Improving a minibinder against mouse group V phospholipase A2

The target is mouse group V phospholipase A2, a secreted enzyme that hydrolyzes phospholipids.

Target sequence: MKGLLTLAWFLACSVPAVPGGLLELKSMIEKVTGKNAFKNYGFYGCYCGWGGRGTPKDGTDWCCQMHDRCYGQLEEKDCAIRTQSYDYRYTNGLVICEHDSFCPMRLCACDRKLVYCLRRNLWTYNPLYQYYPNFLC

Starting 72-residue minibinder: DNYSAADKAEMEAILFELKQLGKQLHGTDDKDEKKAIIDALKALLPEIEKYSGNKQMDNAADFAKFMIRELQ

Structure prediction before any mutation:
């Protein structure tokens, strides 16, 4: 079982199996929107979560579509978006991306843009889209 | 897009099941139900990873792994 070897690597300062940036994104969504990230946005619409196709269902879903595009641009620049971590602070309604190298800074900026967009669209959040079937997209 | 129609249908079915497992997990506080859902996620993960290299399926695998680790 790879899990046993992964645990040994964690004790020996191994690279985590879980994407590094996902924890920061989850944290940022929750701080800015006040909503649990996976429950409210992990499976939302056609684009929130793991991406997809079709016309975004609403403003919230559109935010996620733009975020997918932002990540795609970083992949084109050889950023390891799936494993890259970064630092940020949240104060007085503002996300401050800690200055660093190109990839962490730009990944943080993609996530910042997402969470501001999600906050702007909270008033139209539709629970009927919370677990929207991808085949309807 | 190098996937057959059958492969695309299988991927859509896997993603639908993953989304339904997430819905079930969020709808329960029962420890035994959560354990059963986590076990189902673990069983689904190899099916998702059958399509490793597909961006959407790779993202889905990451979500499944994260859910399993956070909820154990």
């Amino acid at each position: 079982m790879k899990g046993l070897l992964t645990l040994a690597w964690f004790l020996a300062c191994s690279v985590p199996a879980v994407p590094g940036g996902l924890l920061e994104l989850k944290s940022m969504i929750e701080k800015v929107t006040g909503k649990n990230a996976f429950k409210n946005y992990g499976f939302y619409g056609c684009y929130c979560g793991w991406g997809g196709r079709g016309t975004p269902k609403d403003g919230t879903d559109w935010c996620c579509q733009m975020h997918d595009r932002c990540y795609g641009q970083l992949e084109e620049k050889d950023c390891a978006i799936r494993t890259q971590s970064y630092d940020y602070r949240y104060t007085n309604g503002l996300v401050i991306c800690e200055h660093d190298s190109f990839c962490p800074m730009r990944l943080c900026a993609c996530d910042r843009k997402l969470v501001y967009c999600l906050r702007r669209n909270l008033w139209t959040y539709n629970p009927l889209y919370q677990y929207y079937p991808n085949f309807l997209c | 897009d190098n996937y057959s129609a059958a492969d695309k249908a299988e991927m859509e079915a896997i993603l639908f099941e993953l989304k339904q497992l997430g819905k079930q997990l969020h709808g329960t506080d029962d420890k035994d139900e959560k354990k059963a859902i986590i076990d189902a996620l673990k069983a689904l993960l190899p099916e998702i990873e059958k399509y490793s290299g597909n961006k959407q399926m790779d993202n889905a695998a990451d979500f499944a792994k994260f859910m399993i680790r956070e909820l154990q």

The site is a largely aromatic surface of the target, with Phe38 in a helix and Phe43, Trp50 and Tyr131 in loops, bordered by charged residues such as Arg53 and Arg82. The binder meets it with helices 1 and 3. All structures here are computed, so read every effect on binding as a prediction, not a measurement. Each trial mutates the best design so far and is compared with it.

Trial 1. A60V/F66L/R69Q scores above the starting design and is carried forward. All three sit in helix 3. Val60 offers target Trp50 more nonpolar surface than alanine did, Leu66 keeps most of the phenylalanine's contacts, including target Leu22 and Phe38, and Gln69 touches target Val18 as arginine did. Snugger packing may be responsible, but this trial cannot separate the mutations.

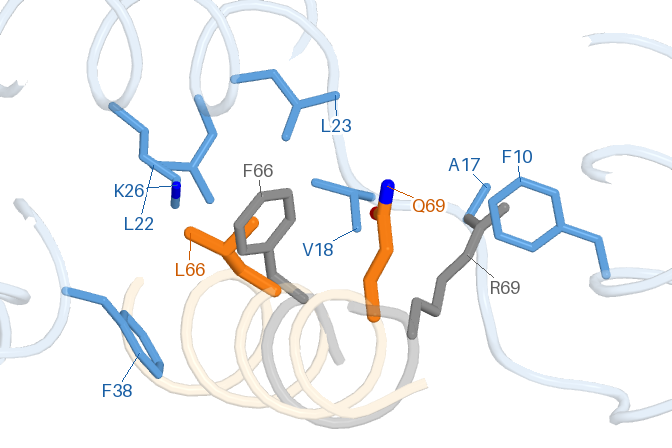
F66L and R69Q near target Val18, Leu22, Lys26 and Phe38, with old side chains gray, new ones orange and target residues blue. Only one of the repeated predictions is pictured each time, with dashes for its possible hydrogen bonds; the description keeps to bonds found in a majority of the models.

Trial 2. E12D scores about level with the best design so far and is not kept. In helix 1, the shorter aspartate preserves the salt bridge to target Arg53 and adds a contact with Phe135. Either acid seems to serve.

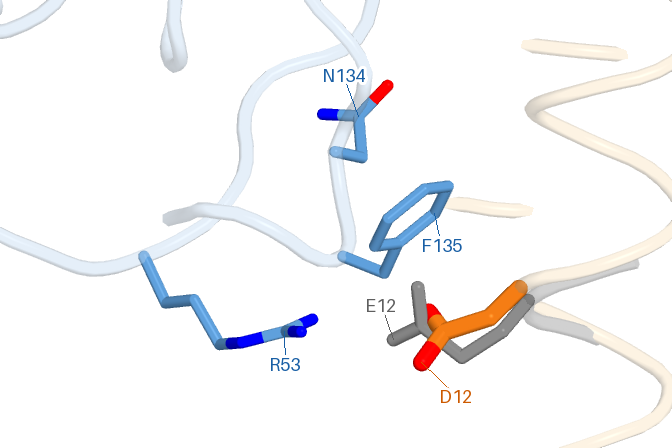
E12D with target Arg53, Asn134 and Phe135.

Trial 3. K19H falls far below the best design so far. The binder's Lys19, in helix 1, lies against target Phe43, Trp50, Tyr131 and Tyr132 and hydrogen-bonds to Asn134 and the backbone of Phe43, Gly45 and Tyr132. With histidine, the binder cannot be placed reliably. A short, mostly neutral ring probably cannot replace a long chain whose charged tip reaches several backbone oxygens.

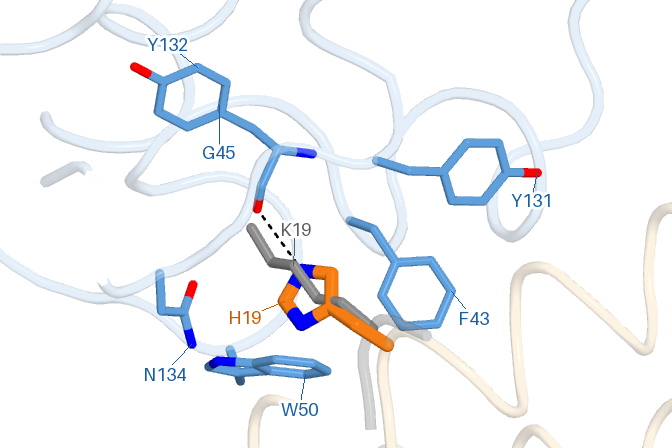
K19H among target Phe43, Gly45, Trp50, Tyr131, Tyr132 and Asn134.

Trial 4. L18V/Q56M/K65W scores below the best design so far. In helix 1, Val18 touches target Phe43 where leucine touched Trp50. In helix 3, Met56 stays on Trp50 but lacks glutamine's hydrogen bond to the target's Gly51 backbone, and Trp65 only grazes target Val15, whereas lysine rested on Pro16. The binder's Lys19 also loses two backbone hydrogen bonds. Any of these changes could contribute.

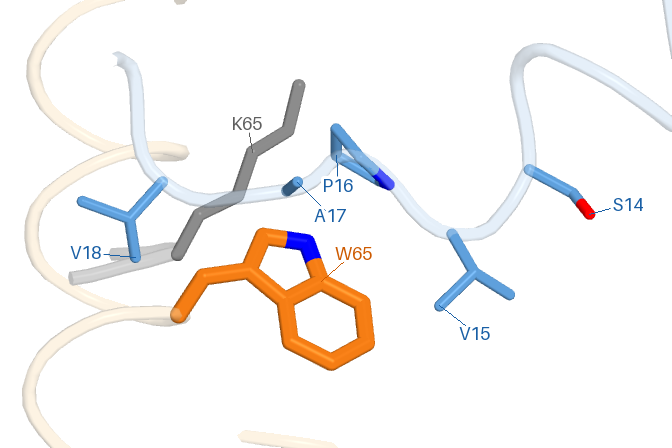
K65W beside target Val15, Pro16 and Val18.

Trial 5. F16S/K19F/F63W lands far below the best design so far, with no dependable bound structure. It removes the binder's Phe16 from target Phe135, strips position 19 of its hydrogen-bonding tip, and enlarges the helix 3 ring that lay against target Phe38, Gly42, Phe43 and Trp50. Given trial 3, losing the lysine could be enough.

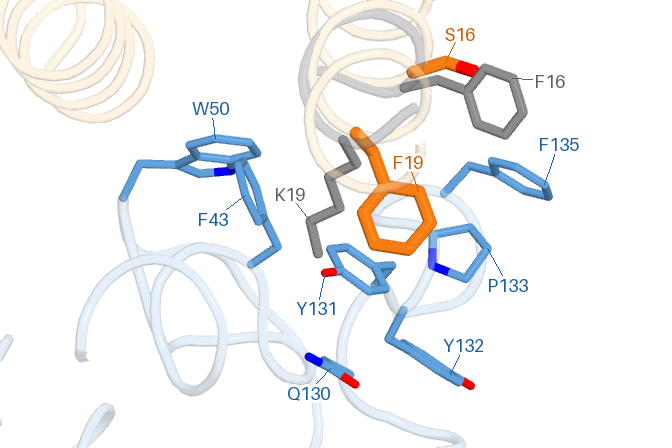
K19F and F16S near target Phe43, Trp50 and Phe135, with the variant laid onto the earlier design's pose.

Trial 6. F16T/L18Y/Q56I scores far below the best design so far. Thr16 merely brushes target Asn134, leaving the contact with Phe135 behind, and Tyr18 meets target Phe43 instead of Trp50. Ile56 packs against target Trp50, Gly51 and Gly52 without a hydrogen bond. The binder's Phe63 also leaves Trp50, so poorer coverage of the target's rings is a plausible cause.

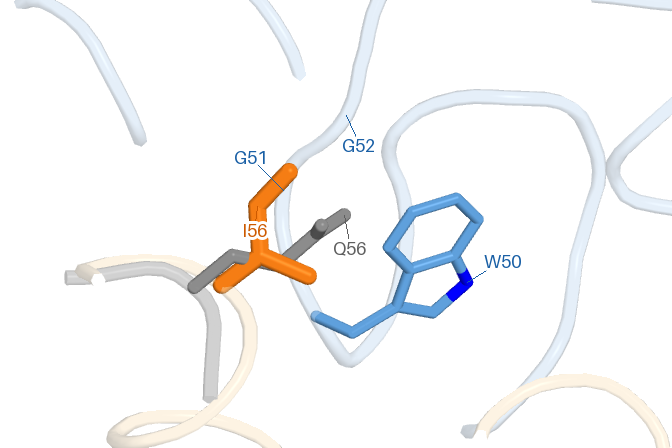
Q56I next to target Trp50, Gly51 and Gly52.

Trial 7. F16Y/Q56G/M67Q comes in far below the best design so far. Neither Tyr16 nor Gly56 holds a lasting contact, and in helix 3 the polar Gln67 only skims target Phe38 and Phe43, against which methionine packed. Nonpolar contact thins in three places, and glycine may also loosen the helix.

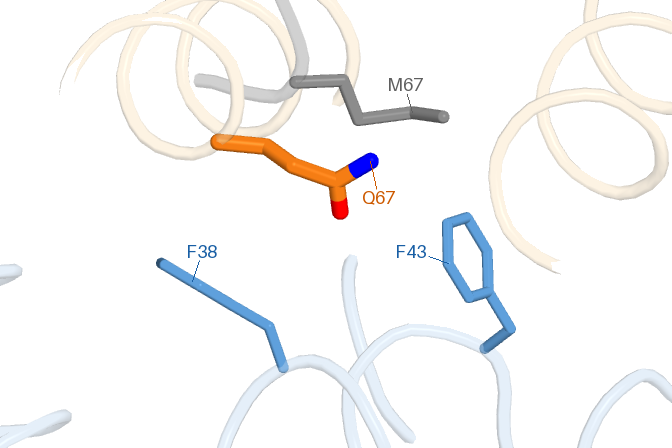
M67Q facing target Phe38 and Phe43.

Trial 8. H26E/Q56R/M67F roughly ties with the best design so far and is set aside. In helix 1, Glu26 retains histidine's contacts with target Lys39 and Tyr131, including the Tyr131 hydrogen bond, but loses Phe38 and Phe43. Phe67 packs on those two rings as methionine did. Arg56 gives up target Trp50 and Gly51 and brings a like charge near Arg53. Gains and losses may cancel, but the Gln56 contacts are evidently dispensable in this combination.

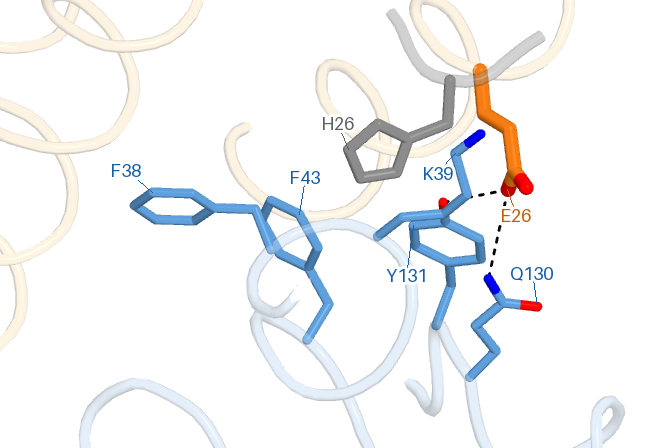
H26E with target Phe38, Lys39, Phe43 and Tyr131.

Trial 9. Q69R leaves the score essentially unchanged, so glutamine stays. The restored arginine makes only glancing contact with target Val18 and Leu23. Since this undoes one mutation from trial 1 at no clear cost, that gain probably came from A60V, F66L or both.

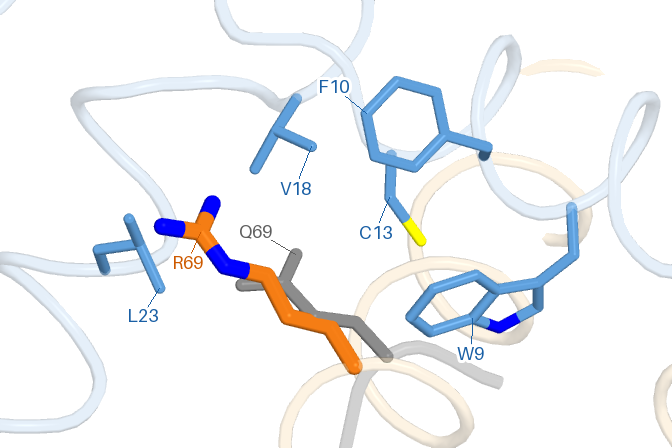
Q69R near target Val18 and Leu23.

Trial 10. K19D/F63L/E70Q scores far below the best design so far, and its placement on the target is uncertain. Asp19 offers a short, negative side chain to backbone oxygens that need a hydrogen-bond donor. Leu63 removes a ring from the aromatic cluster, and Gln70, in helix 3, cannot form glutamate's salt bridge with target Lys26. The change at position 19 again might suffice.

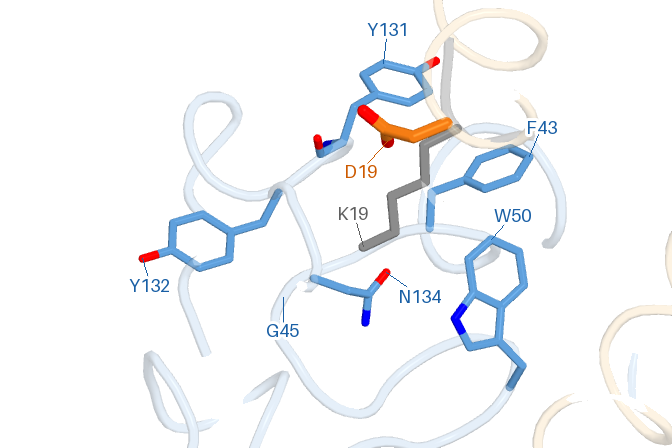
K19D near target Phe43, Gly45, Tyr132 and Asn134, with the variant laid onto the earlier design's pose.

Trial 11. L18Q/Q56N/I68W drops far below the best design so far. Gln18 trades target Trp50 for Phe43, the shorter Asn56 makes no consistent contact, and Trp68 in helix 3 touches target Val15 just as isoleucine did. The binder's Val60 also comes off Trp50. Three contacts with that tryptophan disappear together, which may explain the decline.

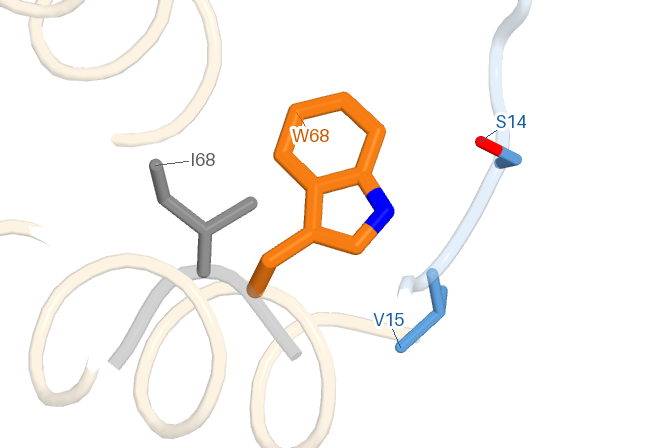
I68W beside target Ser14 and Val15.

Trial 12. L25I scores about the same as the best design so far and is not adopted. Neither side chain at this helix 1 position engages the target steadily, so exchanging similar nonpolar residues presumably matters little.

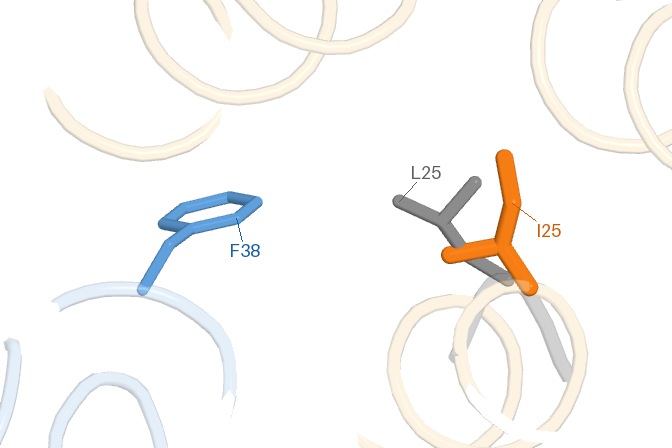
L25I and target Phe38.

Trial 13. Q72L scores far above the best design so far and takes its place. At the binder's C-terminus, glutamine only grazed target Val15, whereas leucine packs against Phe38. A nonpolar side chain suits that ring and may extend the hydrophobic interface. Other contacts shift too, with the binder's Phe16 gaining target Pro133 and Leu66 gaining Pro19, so the benefit need not be wholly local.

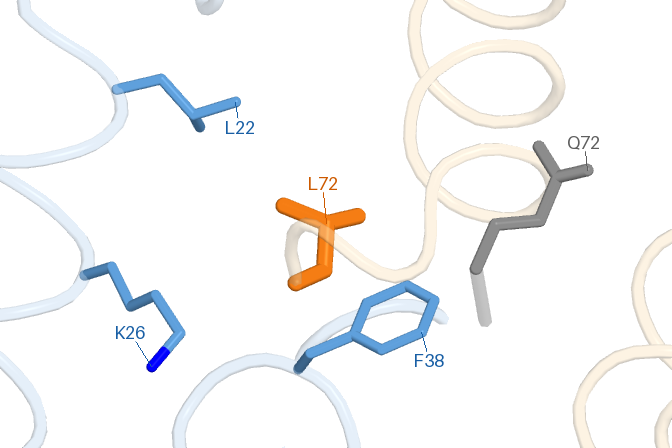
Q72L near target Leu22, Lys26 and Phe38, with the old binder laid onto the new pose.

Trial 14. H26F holds about even with the best design so far and is not retained. Phenylalanine keeps target Phe38, Lys39 and Phe43 but loses Tyr131 and its hydrogen bond, which therefore seems optional. The binder's Leu66 replaces Leu72 on target Phe38 at no clear cost, so that one contact may not fully explain trial 13.

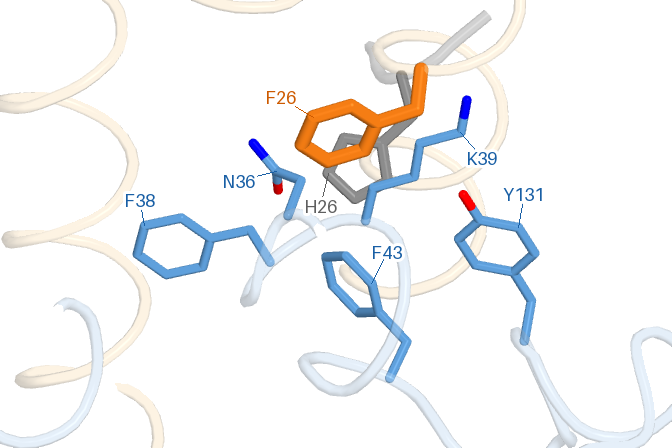
H26F among target Phe38, Lys39, Phe43 and Tyr131.

Trial 15. L15N/F16E/Q20L scores far below the best design so far. All three lie in helix 1. Asn15 keeps target Trp50 but loses Asn134, Glu16 exchanges packing on target Pro133 and Phe135 for hydrogen bonds to Asn134, and Leu20 loses glutamine's faint touch on target Tyr131. The binder's Lys19 sheds two backbone hydrogen bonds. The new polar contacts apparently do not repay these losses.

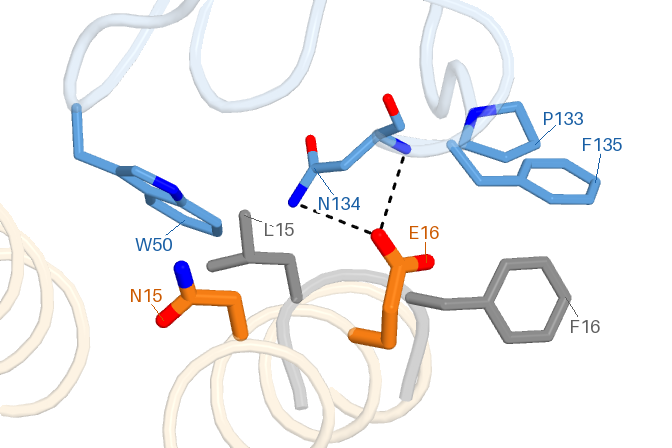
F16E and L15N with target Trp50, Pro133, Asn134 and Phe135.

Trial 16. L15A/K23F/F63Q ends far below the best design so far and yields no trustworthy pose. Ala15 shortens a side chain that covered target Trp50, Phe23 replaces a helix 1 lysine that lay along target Tyr131, and Gln63 puts an amide where a ring met Phe38, Phe43 and Trp50. Lys19 is still present, suggesting that it cannot hold the binder in place alone.

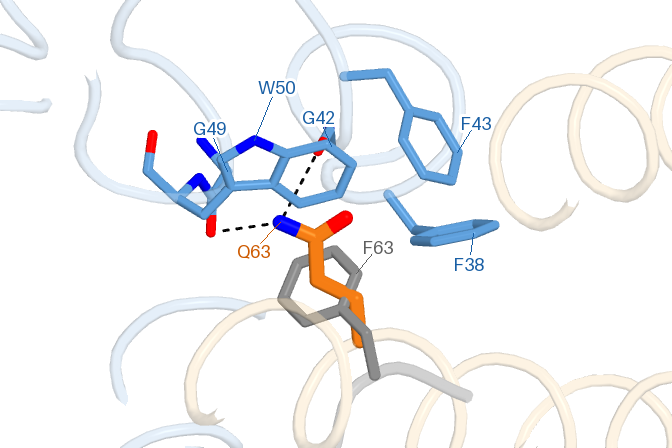
F63Q amid target Phe38, Gly42, Phe43, Gly49 and Trp50.

Trial 17. Y3F/H26F/M67F scores above the best design so far and is carried forward. Position 3, in the binder's N-terminal loop, has no regular target contact before or after. Phe26 packs on target Phe38 and Lys39, giving up Phe43 and Tyr131, while Phe67 takes over methionine's contacts with Phe38 and Phe43. The two new rings may work together around Phe38, but H26F alone changed little, and the contacts do not single out a cause.

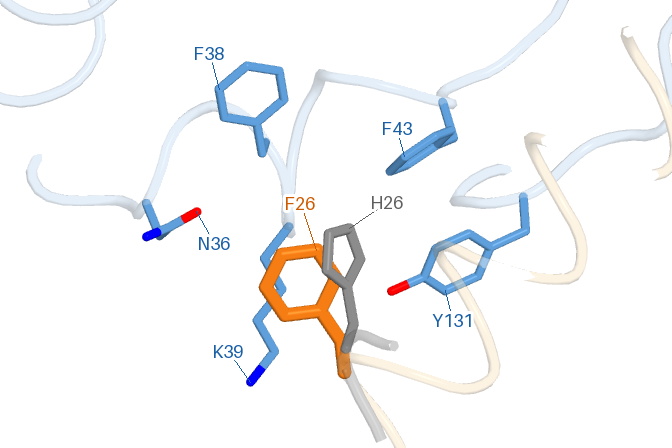
H26F beside target Phe38, Lys39, Phe43 and Tyr131.

Trial 18. K19R/F26S/K42Y sits far below the best design so far. Arg19 keeps the backbone hydrogen bonds to target Phe43 and Tyr132 but swaps Gly45 for Asn134. Ser26 hydrogen-bonds to target Tyr131 while abandoning Phe38 and Lys39, and Tyr42 in helix 2 adds a contact with target Pro16. The binder's Phe16 loses target Pro133 and Phe135. Lost aromatic packing or arginine's bulkier tip could be responsible.

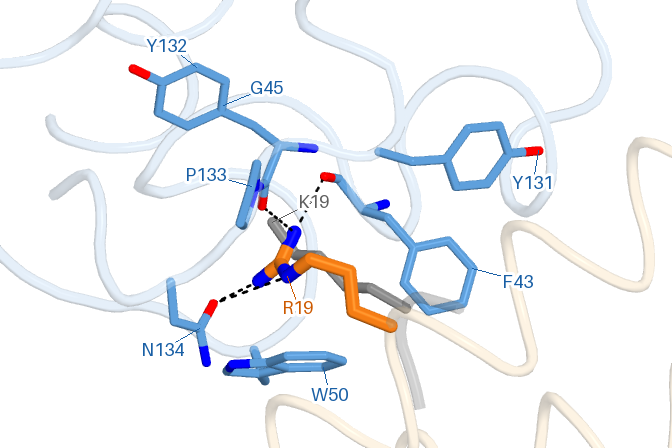
K19R among target Phe43, Gly45, Trp50, Tyr132 and Asn134.

Trial 19. L18P scores far below the best design so far. Proline loses leucine's contact with target Trp50, the binder shifts, and its Phe16 leaves target Pro133 and Phe135. Lacking a backbone NH, proline probably distorts helix 1 right beside the binder's Lys19.

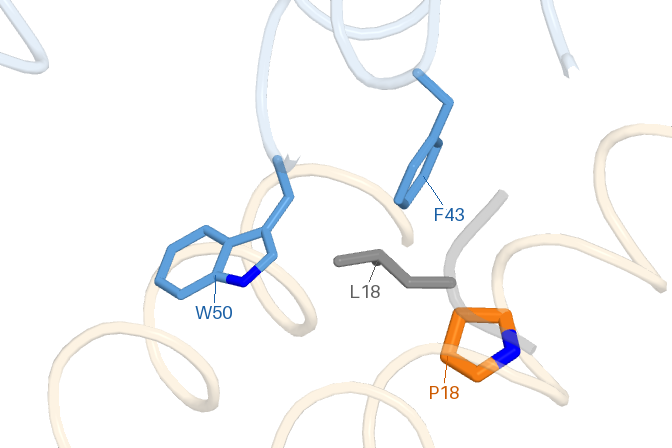
L18P near target Phe43 and Trp50.

The best design overall comes from trial 17 and carries Y3F/H26F/A60V/F66L/M67F/R69Q/Q72L. It scores far above the start, and its interface is predicted with confidence.

Final sequence: DNFSAADKAEMEAILFELKQLGKQLFGTDDKDEKKAIIDALKALLPEIEKYSGNKQMDNVADFAKLFIQELL

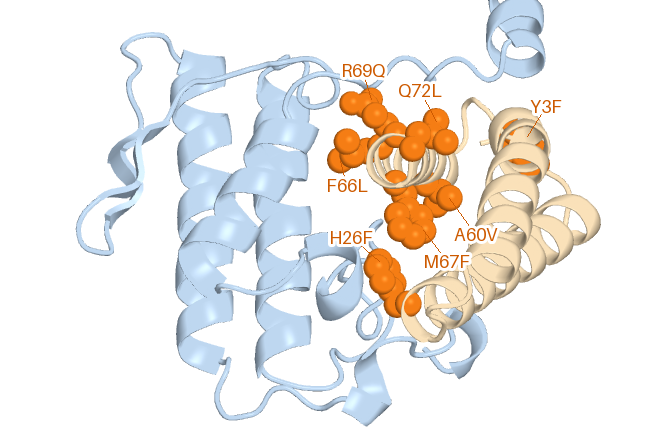
The final complex, with the target pale blue, the binder pale orange and side chains that differ from the start as orange spheres.

The predictions favor a binder that covers this target's aromatic residues with nonpolar side chains and supplies a lysine at position 19 to hydrogen-bond to the target backbone at Phe43, Gly45 and Tyr132. Around that lysine, the binder's Leu15, Leu18 and Val60 cover target Trp50, Phe16 meets target Pro133 and Phe135, and Phe63 spans target Phe38, Phe43 and Trp50. Phe26, Leu66 and Phe67 gather on target Phe38, and leucine is preferred over glutamine at position 72. At the edges, the binder's acids at 12, 62 and 70 pair with target Arg53, Arg82 and Lys26, while positions 12, 25 and 69 tolerate the exchanges tried.

The predictions argue against proline within helix 1, against replacing the binder's Lys19, and against trading aromatic packing for polar contacts. Every variant that changes binder position 15, 16, 18 or 63 also scores lower, though mostly alongside other mutations, so the individual needs of those positions are less certain.